Nanobody variants against 6-carboxy-5,6,7,8-tetrahydropterin synthase

The target was 6-carboxy-5,6,7,8-tetrahydropterin synthase, an enzyme of queuosine biosynthesis. The site spanned several helices, a short strand and the neighbouring loops.

Target sequence: MPIIRATRYHDISCGHRVVDHEGKCQFLHGHNYRVHFHCEADALDHLGRIIDFGVIKSTLCQWLEDNWDHRMVLWHRDPLLPALLVIEPSIVTVPFNPTAENIAAHLLTVVGPQVLPPTVRLVRVVVDETRKCSCEAAI

Starting nanobody: QLQLVESGGGLVQAGGSLRLSCTASGSVYSMGWFRQGPGKEREFVAYIVLDNGNLYYADSVKGRFTISRDNAKNTLYLQMNSLKSEDTAVYYCAAIPDLPNSRLVWGKGTRVTVSS

The predicted pose of the binder on its target:
């Protein structure tokens, strides 16, 4: 039996840094992230779909638009936060050091289950950080 | 929705002391105090990260202001000693909620006026 997946990507502009990084990622910087969402279901619907692609847009993609697009995303333990919050109160904080790996895992394990219908599962998230580099999390 | 309620502001003479309080309605990762003086931009005063206890102070208040917390009451304090006219401001409590994806939440502020 073939594996059947519905996929959609979404692009965001997002700033971040990796606390205690050995190199340049320790500094505040940004990426045009491309996030690929891979969904499965136990059964196809009455039209032969896993999910309407418009629903992936209105749930997963919209979550990125509402929460991280054009935002600085920082670890809640980041020592720079007190100073930065004066300048940029729209900073979003997360409970992890925001590496591409942790971002992918968070989208997979936290955001997906929160926003998708219960009959649809997010099974793989790929985060393209640059044109050359990506990370993924999968169930 | 996290709510923050400040109290303790008022009029005080230079050299005096005040203690501000801020009670949070829910769990937070961090809390702090910011202030905005007349005609000035909002500035950082003091901040605490609750899970590791790290404390941060603006240079202008080091040695005069002390931040502390009563975990049982979910309340943040700012003890302000040796007050100066430059400390006149609306003082805002702010906190980052204990949620997986959070933004800073602001209180409504409490006014501190330091008279000469």

Residues were numbered sequentially along each chain, not by an antibody scheme. All structures and changes in binding described here were computed, and none was measured. Each variant was made from the best one so far, the working design, and compared with it.

The first design, S102Y, came out behind in the prediction. Binder S102 had made two hydrogen bonds with T93 on the target strand, one of them backbone to backbone. With tyrosine, the nanobody could not be placed reliably. A large ring may not fit where the two main chains approach so closely.

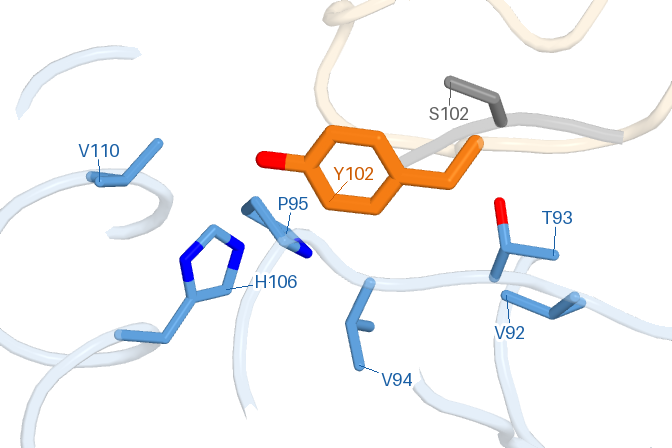
S102Y beside target V92, T93, V94 and P95, with the old side chain gray, the new one orange and target residues blue. Throughout, dashed lines are the polar contacts of just the one model drawn; the text goes by what most predictions agree on, which may be fewer bonds.

R103Q finished level with the starting design and was not kept. The arginine had hydrogen-bonded to the backbone of target D66 and N67 and lain against V92, but it also sat near the positive charge of target R71. Glutamine instead hydrogen-bonded to target R71 and the S90 backbone, touching S90 and V92. Relief of the repulsion and the new bonds may have balanced what was lost.

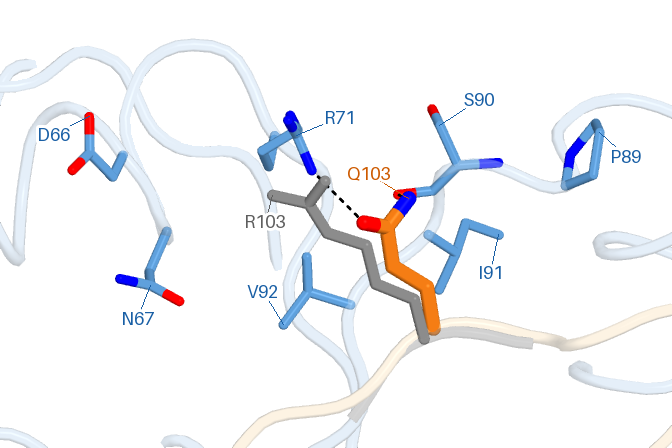
R103Q among target D66, N67, R71, S90 and V92.

With P100F, the design fell behind. Binder P100 had rested against target V110, and the variant gave no dependable model of the complex. Phenylalanine adds bulk and removes proline's restraint on the backbone, and either could have disturbed this loop.

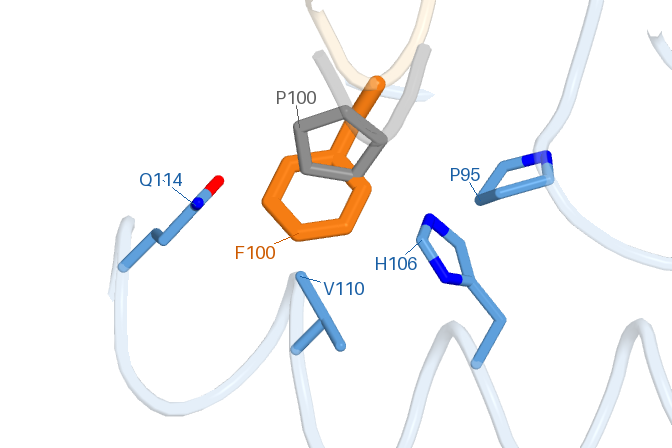
P100F near target P95, H106, V110 and Q114.

L104Y made no appreciable difference to the prediction and was set aside. Tyrosine leaned on target L85 as leucine had, so the larger side chain seemed to offer little. Elsewhere, binder V49 reached target R77 and binder Y56 reached target P79, without net benefit.

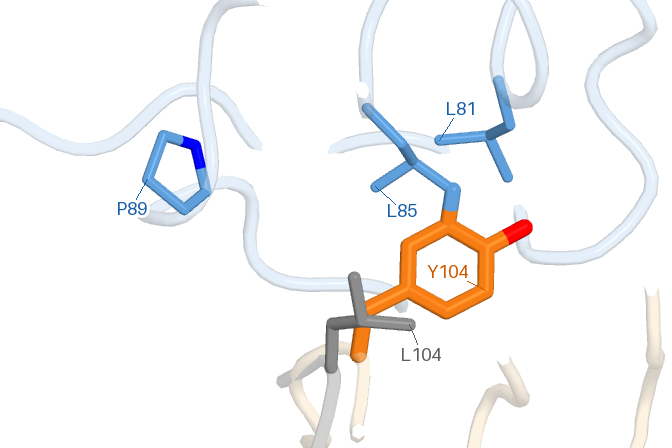
L104Y with target L81, L85 and P89.

The prediction put S102H behind the working design. In place of serine's hydrogen bonds to target T93, no trustworthy arrangement emerged. Histidine can hydrogen-bond, as can tyrosine, so the two results suggested that polarity was not enough and that this position needed a small residue.

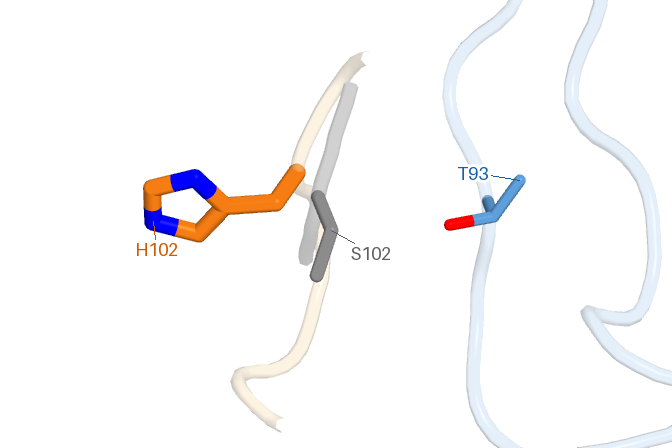
S102H opposite target T93.

The double mutation Y47G/D51Q came out far behind. Binder Y47 had covered target P82, while binder D51 had hydrogen-bonded to target H76 and formed a salt bridge with R77. The variant lacked both the ring and the negative charge, and its position on the target was uncertain. The loss could not be divided between the two mutations.

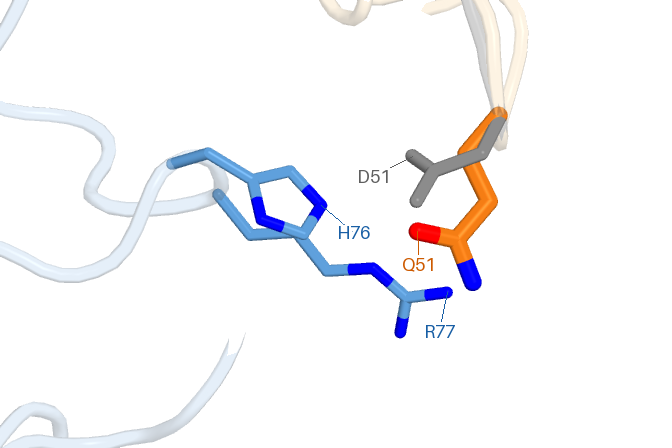
D51Q near target H76 and R77, with the variant laid onto the earlier design's pose.

D51S, made alone, also landed far behind. Serine is shorter than aspartate and uncharged, so it could not replace the salt bridge to target R77. With no reliable complex to inspect, the likeliest reading was that the acid helped anchor the nanobody to target H76 and R77.

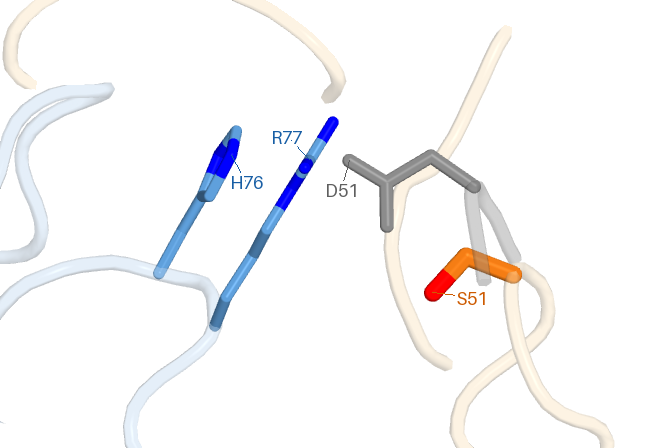
D51S facing target H76 and R77.

Y29V came out far ahead in the prediction and became the working design. Valine sat against target H76 just as tyrosine had, while binder V49 gained contact with target R77 and binder Y56 with target P79. Those same contacts had appeared with L104Y to no advantage, so they did not by themselves explain the gain. Possibly the compact valine fitted beside the histidine with less crowding.

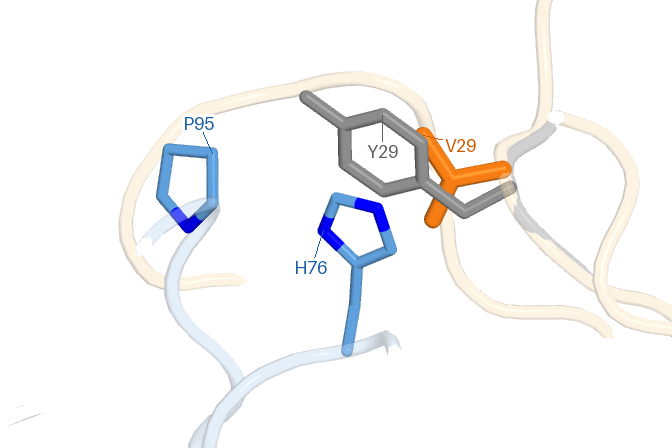
Y29V with target H76 and P95.

L99G/L104A moved ahead, and both mutations were carried forward. Binder L99 had no consistent partner, and glycine only grazed target P95. Alanine at 104 kept the contact with target L85. Binder F34 now also met target P82 and L85, although binder Y56 left P82. A smaller residue at 104 may have let the target helix settle against F34, but neither mutation was tested alone.

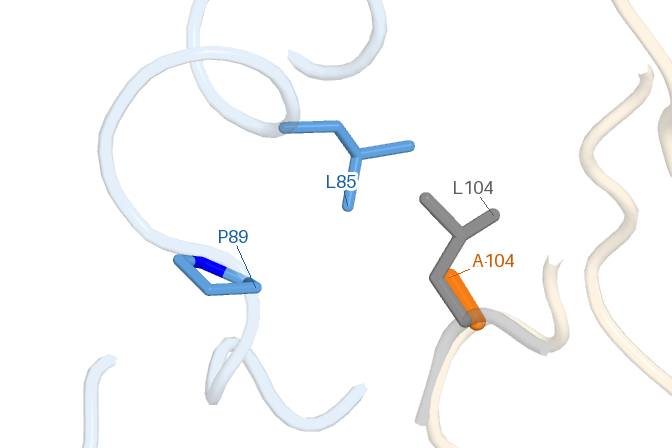
L104A beside target L85 and P89.

L55I left the prediction essentially unchanged and was not retained. Neither side chain held a lasting contact with the target, which was consistent with a conservative swap having little effect.

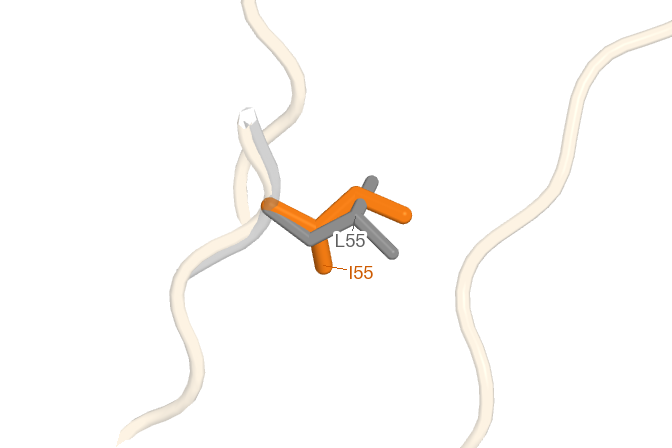
L55I, with no target residue near enough to be drawn.

G99M came out ahead and joined the working design. Methionine had no stable contact of its own, not even glycine's light touch on target P95, but its neighbours changed partners. Binder P100 moved from target V110 to P95 and H106. Binder N101 gave up a hydrogen bond to target N67 and gained a backbone-to-backbone bond with T93, next to the one from binder S102. The benefit was probably indirect, with a residue less flexible than glycine favouring a loop shape that paired with the strand.

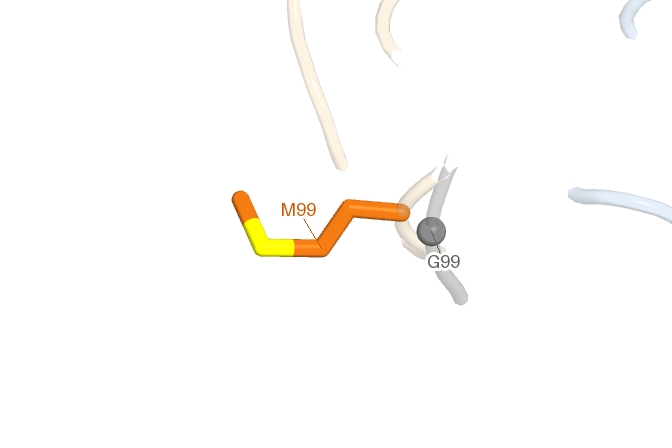
G99M, with no target residue within drawing distance.

R103Y dropped behind the working design. By this stage the arginine lay against target S90, still near R71. Tyrosine hydrogen-bonded to target R71 and spread over S90, I91 and V92. However, binder P100 returned from target P95 and H106 to V110, and binder N101 traded its backbone bond with target T93 for the earlier bond to N67. The added local contacts apparently did not pay for undoing that loop arrangement.

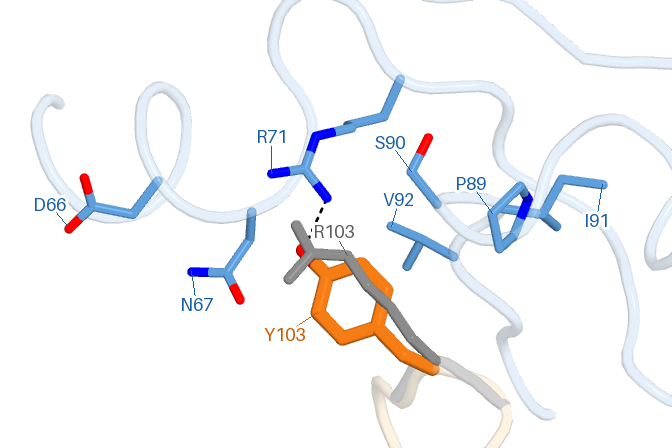
R103Y among target R71, S90, I91 and V92.

For Y47F/I96Q, the prediction was far behind. Phenylalanine at 47 kept target P82 and added L85, while glutamine at 96 kept target T93 but lost isoleucine's contact with L81. A polar amide in this hydrophobic patch was a plausible cause, although loss of the tyrosine hydroxyl could not be excluded.

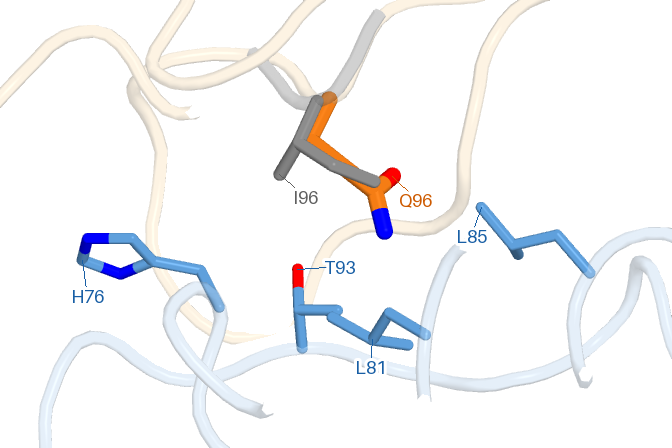
I96Q with target H76, L81, L85 and T93.

D51W trailed the working design by a wide margin. Tryptophan still touched target H76 and R77, but made neither the hydrogen bond nor the salt bridge. Binder F34, V49 and Y56 lost their respective contacts with target P82, R77 and P79, while binder W106 gained target P89. Since small and large neutral residues had both fared badly at 51, the missing charge was the simplest shared explanation.

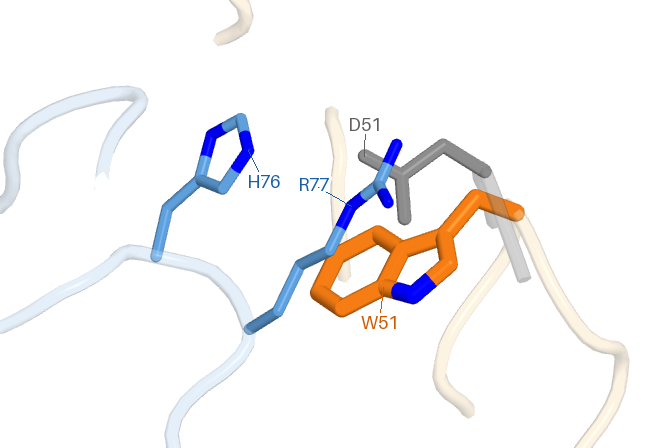
D51W against target H76 and R77.

V29Q/R103Q came out behind. Glutamine at 29 stayed against target H76 and added a hydrogen bond to it, and glutamine at 103 kept target S90 without the repulsion from R71. Meanwhile binder V49 and D51 lost their packing against target R77, and binder I96 lost target L81. The earlier neutral result for R103Q cast suspicion on V29Q, but it came from a different working design and did not settle the matter.

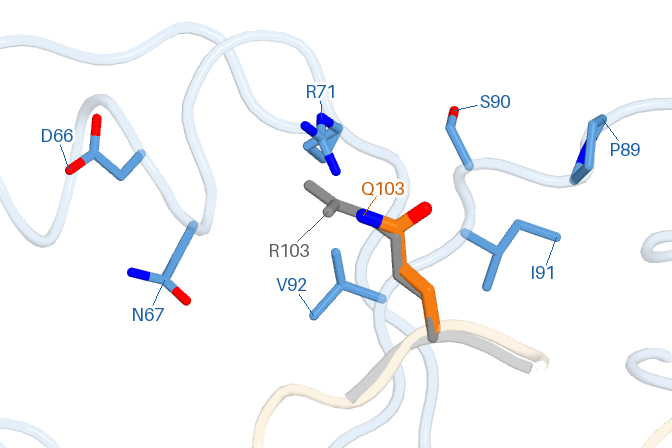
R103Q near target R71, P89, S90 and V92.

V29G/N101G ended far behind in the prediction. Glycine at 29 no longer held target H76. Glycine at 101 kept the backbone bond to target T93, but lost asparagine's packing on target W63 and W68 and its hydrogen bonds to W68 and H106. Binder V49 and A104 also lost target R77 and L85, respectively, while binder Y47 picked up L85 and binder Y56 regained P82. Backbone pairing seemed unable to make up for the missing side chains, though their separate costs remained unknown.

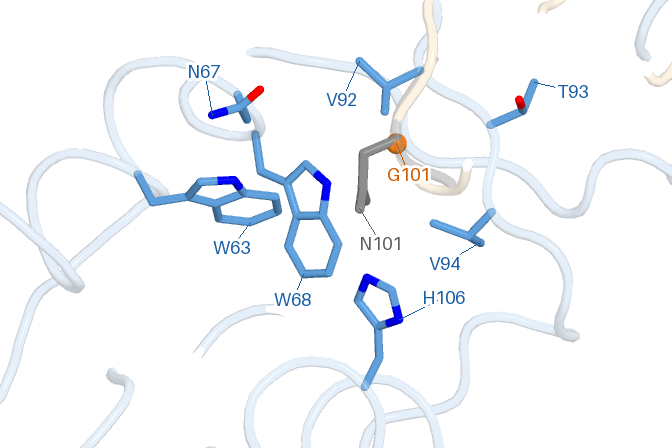
N101G among target W63, N67, W68, T93 and H106.

The best design of the series differed from the start by Y29V/L99M/L104A. It came out far ahead of the start in predicted binding, with a confidently modelled interface.

Final sequence: QLQLVESGGGLVQAGGSLRLSCTASGSVVSMGWFRQGPGKEREFVAYIVLDNGNLYYADSVKGRFTISRDNAKNTLYLQMNSLKSEDTAVYYCAAIPDMPNSRAVWGKGTRVTVSS

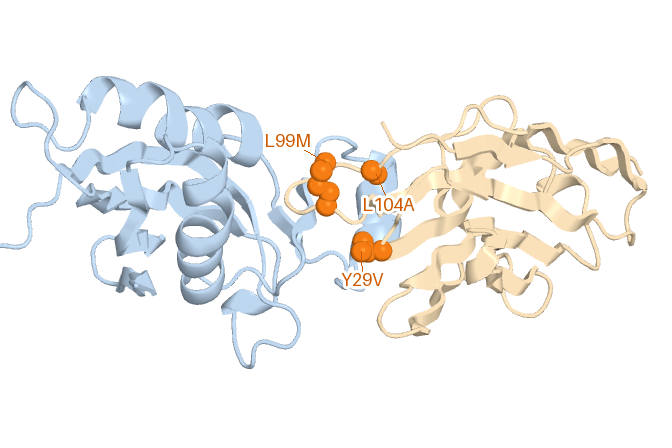
The whole final complex, with the target pale blue, the binder pale orange and side chains that differ from the start as orange spheres.

Overall, the predictions favoured an aspartate at binder position 51 to engage target H76 and R77, supported by a compact valine at 29 against H76. Along the target strand, they favoured proline at 100, asparagine at 101 and a small serine at 102, with the latter two pairing their backbones with T93 and the asparagine reaching target W63, W68 and H106. The hydrophobic target patch of L81, P82, L85 and V86 was best matched by binder F34, F44, Y47, I96, A104 and W106. Methionine was preferred to glycine at 99, apparently for loop shape.

The predictions argued against removing the charge at binder position 51, putting aromatic rings at 100 or 102, or using tyrosine at 29 or 103. Glutamine at 29 or 96 and glycine at 29 or 101 were also suspect, though seen only in double mutations. Extra contacts at one residue were not favoured when they came at the expense of the strand pairing or the packing around target R77.